# Designing a nanobody against ribosomal protein uS19c

The target, small ribosomal subunit protein uS19c: MSRSVWKGPFVDFGLLRSVVKNQKKPSKDPLKIYSRRSLILPEFVGLEVEIHNGKNFQKLLVKEEMIGHYFGEFAPTRKLFVPKEKKKNKGKK

The starting nanobody: QVKLEESGGGSVQAGGSLRLSCAASGHGFFFLRMGWFRQVPGKEREGVARISLLTGRTWYADSVRDRFTISQDNAKNTVYLQMNSLKLEDTAIYYCTLYAISESPSGRFLDVWGQGTQVTVSS

Predicted starting complex, target first:
């Protein structure tokens, strides 16, 4: 049976349970996140997380600028090319 | 089904204090955020304070900052609003609010509002 089209964004319940469990610990180690497809909610701001990219975990502090994005955007699954630093075009004197 | 139980309202003289409480209950939901809005009759509702039930992060309207404190009881899905140094302009109906998501695979977000609690500040 196919699911109805949903108007809201996806948030994995396993993720939500993990967040609640992690916040109750005496030591707040970074939370490991496997749900790359989950939306970053405003209520997540301030969490220290490690997002799985299929091979490794990428550390992330959830900031306000990340609200509305998905966790997977901050842990790419492909080998990253080191971007060249943009030259600042400082006028010679 | 989600329920909000509000308490703590009443009348107080300016400069006094009141403490509101709100308890959320309901199976099949994750509770994300709780807080208060208030409404003076004939005016639009305004946010007063809110707290993330996930992180404890708080927000306050500028008009109440440093006078009101929102807090949570980690064990009971209950939040409190301590209202100090009350002013005449704080007179309003205060509504507890809950932001939640259902525990279905398709997850629906809900905004739930309490019945409202009158707070009256007199000179």
């Amino acid at each position: 049976m196919s699911r109805s089209v949903w108007k809201g964004p996806f948030v994995d319940f396993g993720l939500l349970r993990s967040v609640v469990k992690n916040q109750k610990k005496p030591s707040k180690d970074p939370l490991k996140i496997y749900s790359r497809r989950s939306l970053i909610l405003p209520e997540f701001v301030g969490l220290e997380v490690e997002i799985h990219n299929g091979k490794n975990f990428q550390k992330l502090l959830v900031k306000e600028e990340m609200i509305g994005h998905y966790f997977g955007e901050f842990a790419p699954t492909r080998k990253l090319f080191v971007p060249k630093e943009k030259k600042k075009n400082k006028g010679k004197k | 089904q989600v329920k909000l139980e509000e308490s703590g309202g009443g009348s107080v003289q300016a400069g006094g204090s009141l403490r509101l409480s709100c308890a959320a209950s309901g199976h099949g939901f994750f509770f994300l955020r709780m807080g208060w809005f208030r409404q003076v009759p004939g005016k639009e509702r305004e946010g007063v304070a809110r707290i993330s039930l996930l992180t404890g992060r708080t927000w306050y309207a500028d008009s109440v900052r440093d006078r009101f404190t929102i807090s949570q009881d980690n064990a009971k899905n209950t939040v409190y609003l301590q209202m100090n140094s009350l002013k005449l302009e704080d007179t309003a109906i205060y509504y507890c609010t809950l932001y939640a998501i259902s525990e279905s695979p398709s997850g629906r977000f809900l905004d739930v509002w309490g019945q409202g609690t009158q707070v009256t500040v007199s000179s």

Let's begin with the site. In the starting model, the binder's CDR1 set F30 against a target helix carrying F13, L16 and R17, and gathered L32 and R33 around the target's E43. CDR2 covered the target's V19, F44, V45 and L47 and reached its E64, while CDR3 touched its P9, F13, L41 and E43. Numbering is sequential along each chain and follows no antibody scheme.

Every structure and every effect on binding here came from computation, and none from experiment. Each round mutated the best design so far, which I'll call the template, and was compared with it.

## Round 1: I101Q/S102N

Due to I101Q/S102N, the predicted interaction was undermined. In CDR3, I101 had grazed the target's V11 and L16, and S102 its F13. With amides at both positions, the model could not place the binder reliably. Polar groups may have suited this greasy patch poorly, though either mutation could have been responsible. The template stayed.

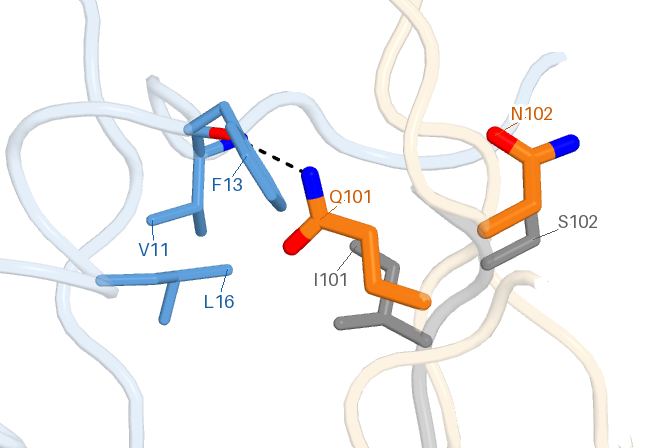
I101Q/S102N near the target's V11, F13 and L16, with old side chains in gray, new ones in orange and target residues in blue. Each close-up shows one of several predicted models, with close polar atoms joined by dashes; the text goes by what most predictions agree on, which may be fewer bonds.

## Round 2: L32P

What L32P did, basically, was reduce predicted binding. The CDR1 leucine had rested against the target's E43, and the proline variant had no dependable pose. Proline restricts the backbone and lacks an amide hydrogen, so it may have distorted the loop. Leucine was kept.

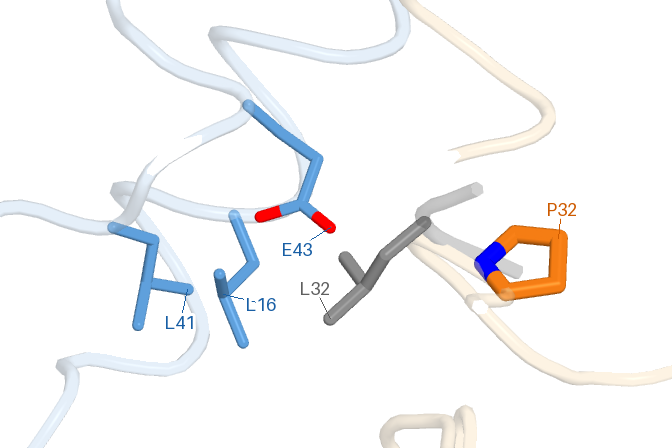
L32P beside the target's L16, L41 and E43.

## Round 3: F30L/L32F

For the F30L/L32F variant, the predicted affinity declined. F30 had lain across the target's F13, L16 and R17, and L32 against its E43. After the swap, the binding mode was uncertain. CDR1 had the same composition, so the placement of the ring apparently mattered more than overall greasiness. Neither mutation was retained.

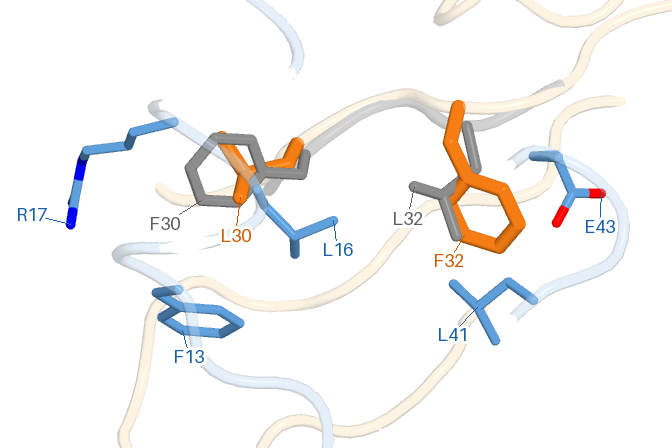
F30L/L32F laid onto the earlier design's pose, with the target's F13, L16, R17, L41 and E43.

## Round 4: T55N/S102L

T55N/S102L was evaluated for its effect on binding, and the computed call was neutral. In CDR2, T55 had packed against the target's F44 and L47, whereas asparagine only skimmed Q23 and E43. Position 102 went from brushing the target's F13 to leaning on W6. The pose shifted, with the binder's L54 gaining the target's V20 and its F30 losing R17. Gains and losses seemed to cancel, and the template stood.

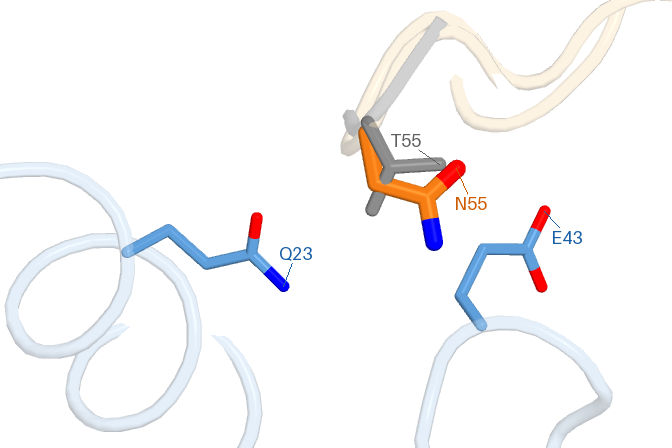
T55N near the target's Q23 and E43, with the old binder laid onto the new pose.

## Round 5: S104E

Next came S104E, and here predicted binding improved. The CDR3 serine had just reached the target's F13, and glutamate made no lasting contact, so its own contacts did not explain the gain. Nearby, however, the binder's G107 formed a backbone hydrogen bond with the target's G8, suggesting that the loop had settled differently. This variant became the template.

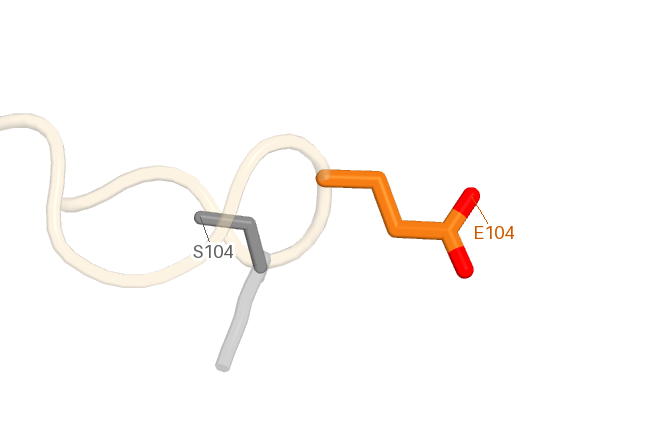
S104E, with the old binder laid onto the new pose and no target residue close enough to draw.

## Round 6: L110F

The summary for L110F was a predicted setback. This CDR3 leucine had packed against V5 on the target's N-terminal strand, and phenylalanine reached R3 as well. But the binder's V2 lost its backbone hydrogen bond to R3, and its D111 came away from the target's W6. The larger ring may have pushed its neighbors off the strand. Leucine stayed.

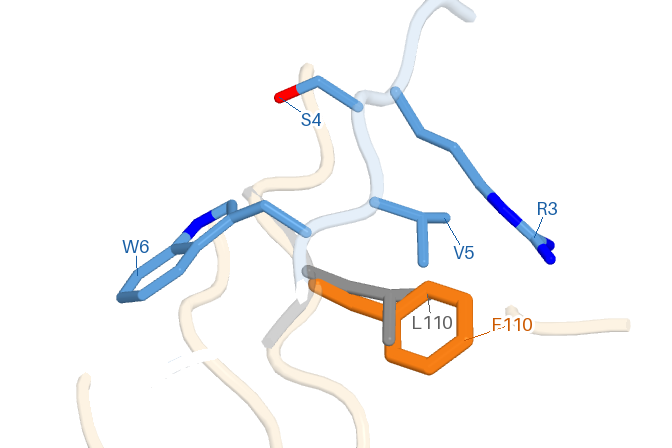
L110F along the target's R3, S4, V5 and W6.

## Round 7: Y99R/I101N

With Y99R/I101N, the modelled interaction was essentially undisturbed. In CDR3, Y99 had touched the target's W6 and E43, and arginine kept only W6. Position 101 moved from the target's F13 to L16. The binder's T55 and D111 gained hydrogen bonds, but its E103 lost a salt bridge to the target's R17, and its G107 lost the bond to G8. That looked like an even trade, and the template was unchanged.

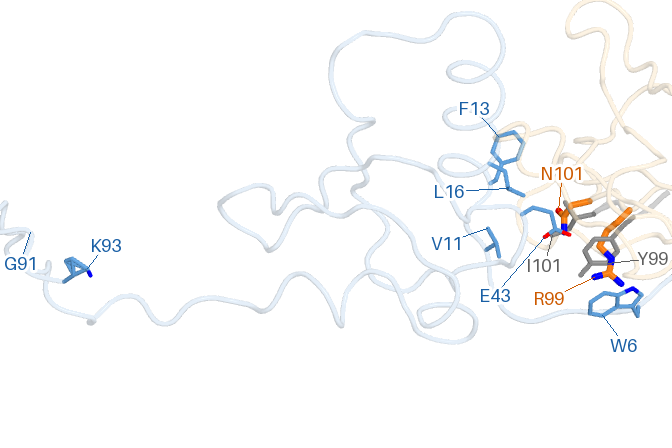
Y99R/I101N among the target's W6, V11, F13, L16, E43, G91 and K93.

## Round 8: L32F/F109Y

What L32F/F109Y did was weaken predicted binding. In CDR3, F109 had nestled among the target's W6, G8, P9 and L41, with a backbone hydrogen bond to W6. Tyrosine kept only P9. At position 32, phenylalanine held the target's L41 but lost E43, and the whole pose moved. The added hydroxyl, the bulkier CDR1 residue or both may have spoiled a close fit. The pair was dropped.

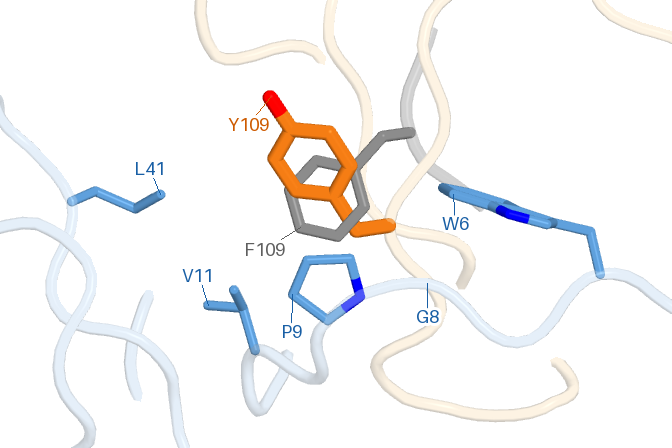
F109Y with the target's W6, G8, P9, V11 and L41.

## Round 9: F30W/S106V

For F30W/S106V, the predicted affinity fell sharply. F30 had covered the target's F13, L16 and R17, while S106 in CDR3 had only brushed F13. The variant found no convincing pose. Tryptophan might have been too large for the helix face, but valine could also have upset CDR3. The template remained.

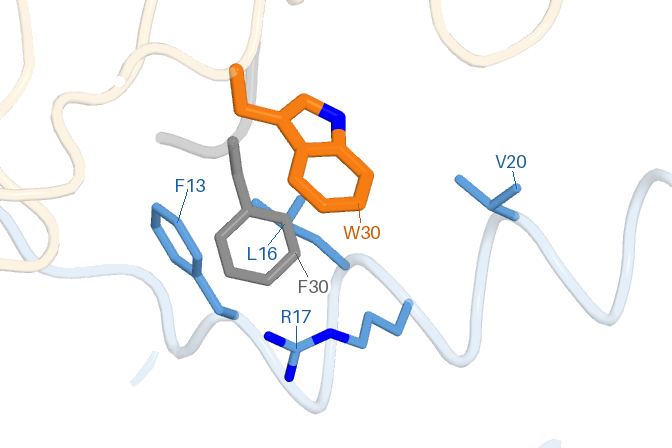
F30W by the target's F13, L16, R17 and V20.

## Round 10: Y99F

Y99F was evaluated alone, and the prediction was unfavorable. Tyrosine had lain against the target's W6 and E43, but phenylalanine held no stable contact. The pose shifted, and the binder's S52 lost its hydrogen bond to the backbone of the target's E43. Since only a hydroxyl was removed, and arginine had been tolerated in round 7, this position probably preferred a polar tip. The mutation was discarded.

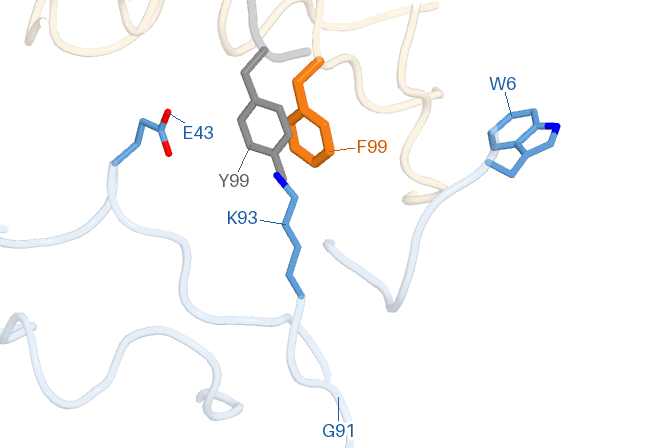
Y99F near the target's W6, E43, G91 and K93.

## Round 11: D111N

Then came D111N, for which predicted binding held about level. Both versions of this CDR3 residue made a backbone hydrogen bond with the target's S4 and packed against W6. Backbone pairing and shape apparently counted for more here than charge. The template kept aspartate.

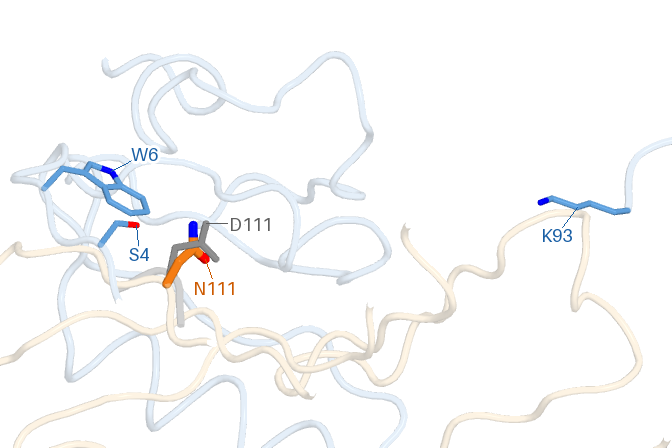
D111N beside the target's S4, W6 and K93.

## Round 12: F30R/S106F

In summary, F30R/S106F was a large predicted setback. The binder gave up its F30 ring on the target's F13, L16 and R17, along with the small serine near F13, and could no longer be positioned with confidence. Arginine would have brought positive charge to a largely hydrophobic patch beside R17, a plausible penalty, although S106F may have contributed. Neither went forward.

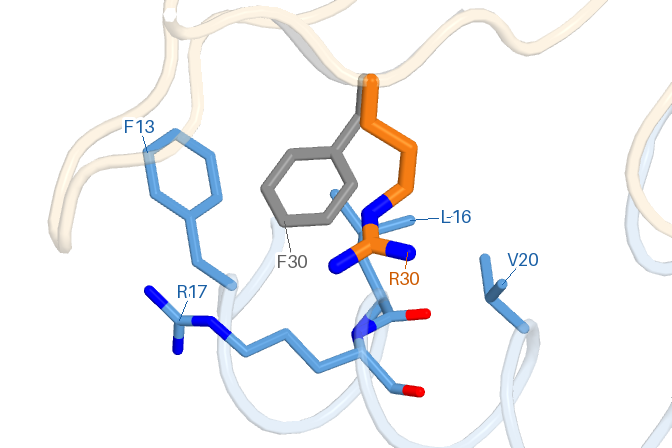
F30R laid onto the earlier design's pose, with the target's F13, L16, R17 and V20.

## Round 13: Y99R/G107N

Due to Y99R/G107N, the predicted interaction was greatly reinforced. R99 again packed against the target's W6, without tyrosine's contact to E43. N107 preserved glycine's backbone hydrogen bond with the target's G8 and added packing against K7. The gain came even though the binder's I101 left the target's F13 and its E103 lost the bridge to R17.

Asparagine tolerates many of the backbone shapes that glycine adopts, so it may have kept the turn while adding surface. Neither mutation was tested alone, however, and they entered the template together.

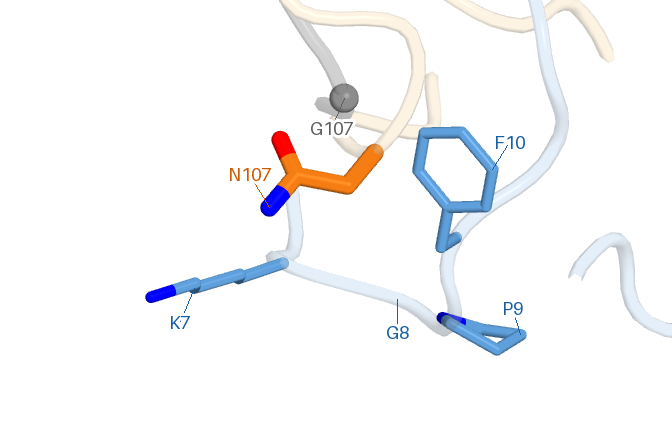
G107N against the target's K7, G8, P9 and F10.

## Round 14: L32K/L110T

What L32K/L110T did, basically, was cut predicted binding severely. In this template, L32 lay against the target's E43 and L110 against its R3. With both leucines gone, no reliable pose emerged. You might have expected lysine to pair with E43, but the binder's R33 already did so, and the lost nonpolar packing may have mattered more. Both leucines were kept.

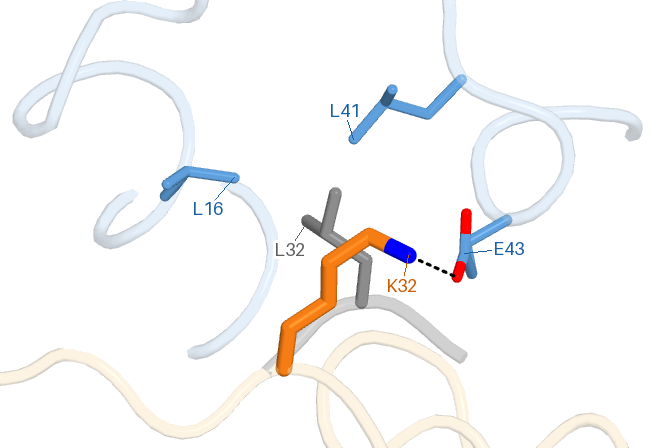
L32K near the target's L16, L41 and E43.

## Round 15: S102I/E104S

For the S102I/E104S variant, the predicted affinity improved. Neither S102 nor E104 had been in steady contact. Now I102 packed against the target's V5, and the restored S104 lightly touched F13. The binder's E103 regained its salt bridge with the target's R17, while its F30 lost a contact with V20. The new hydrophobic pairing and the recovered bridge were plausible reasons, though the mutations could not be separated. This became the template.

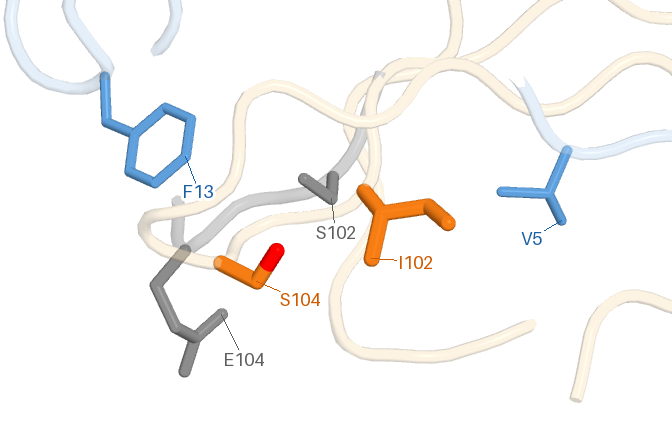
S102I/E104S with the target's V5 and F13.

## Round 16: F30Q/N107V

F30Q/N107V was evaluated, and the computed call was strongly unfavorable. Glutamine at position 30 left the target's F13, L16 and R17 for V20. At 107, valine touched the target's V11 in place of asparagine's packing on F10 and backbone bond to G8. The binder's F109 also lost the target's P9. Two footholds had slipped, and new contacts from the binder's L54 and I101 evidently did not compensate. The template held.

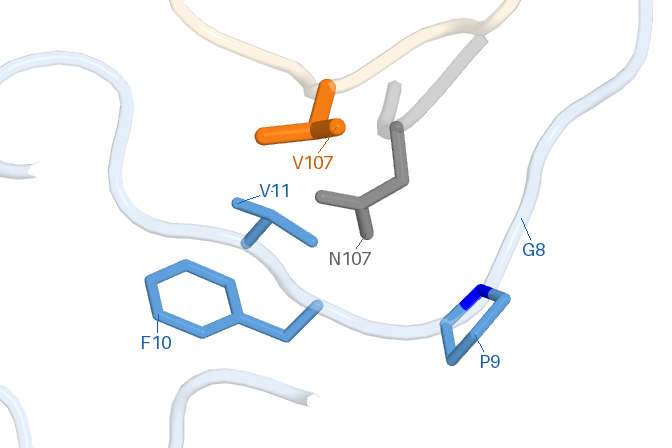
N107V beside the target's G8, P9, F10 and V11.

## Round 17: F30W/N107L

Next was F30W/N107L, and predicted binding worsened considerably. Tryptophan kept phenylalanine's contacts on the target helix and added V20, so the ring could be accommodated. Leucine at 107 touched the target's P9 and V11 but, like valine, lost F10 and the G8 hydrogen bond. The binder's R99 also left the target's W6. The recurring loss at G8 cast suspicion on position 107, without clearing tryptophan. Both were set aside.

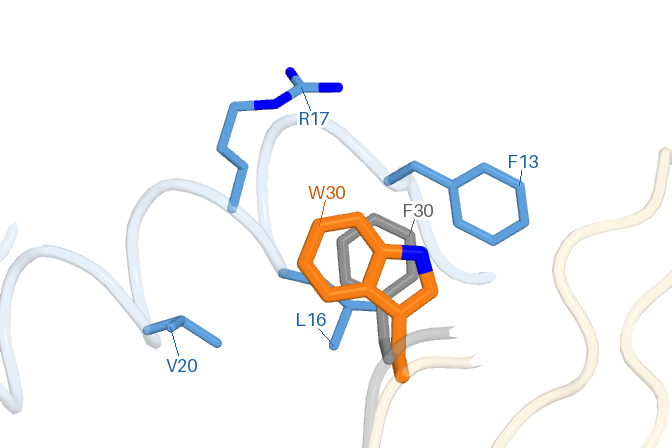
F30W against the target's F13, L16, R17 and V20.

## Round 18: R33N/T55Y

The summary for R33N/T55Y was a major predicted setback. The binder's R33 had packed against the target's E43 and formed a salt bridge, which asparagine reduced to a hydrogen bond. Tyrosine at 55 kept the target's L47, reached Q23 and hydrogen-bonded to N22, but gave up threonine's contact with F44 and bond to the V45 backbone. The binder's S52 lost its bond to E43's backbone too. A shorter, neutral partner for E43 and extra bulk in CDR2 could each have hurt. The template was retained.

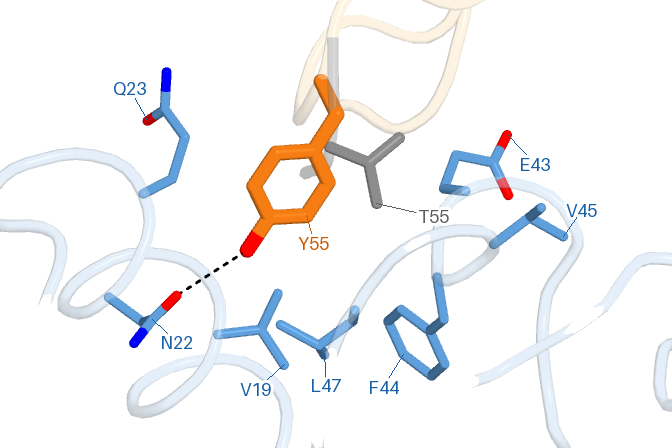
T55Y among the target's V19, N22, Q23, E43, F44, V45 and L47.

## The final design

The best design was the one from round 15: QVKLEESGGGSVQAGGSLRLSCAASGHGFFFLRMGWFRQVPGKEREGVARISLLTGRTWYADSVRDRFTISQDNAKNTVYLQMNSLKLEDTAIYYCTLRAIIESPSNRFLDVWGQGTQVTVSS

It differed from the start by Y99R/S102I/G107N, all in CDR3, since S104E had been adopted and later reversed. Its predicted binding was far better than the starting design's, and its interface was modelled with confidence.

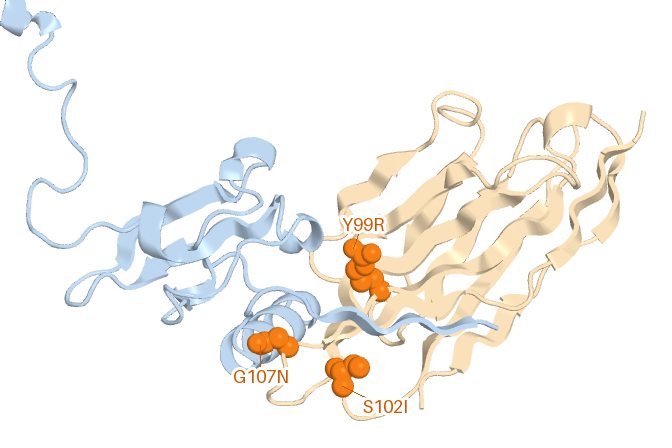
The final complex, with the target in pale blue, the binder in pale orange and side chains that differ from the start as orange spheres.

## What this target wants

The predictions favored a CDR3 that followed the target's N-terminal strand and loop, with backbone hydrogen bonds from the binder's N107, F109, D111 and framework W113 to the target's G8, W6, S4 and S2, respectively. Around these, they favored a polar-tipped residue at 99 against the target's W6, a hydrophobic one at 102 against V5, asparagine at 107 and phenylalanine at 109. Charge at 111 seemed dispensable.

Elsewhere, the favored binder kept F30 on the target's hydrophobic helix face, L32 beside E43, and the nonpolar L54 and compact T55 over F44. Its R33, R57 and E103 formed salt bridges with the target's E43, E64 and R17, respectively.

The predictions argued against proline at 32, phenylalanine at 99 or 110 and, less certainly because these came in pairs, any tested replacement of F30 or L32, aliphatic residues at 107 and loss of the R33 salt bridge. Above all, they favored added packing that left the backbone hydrogen bonds intact.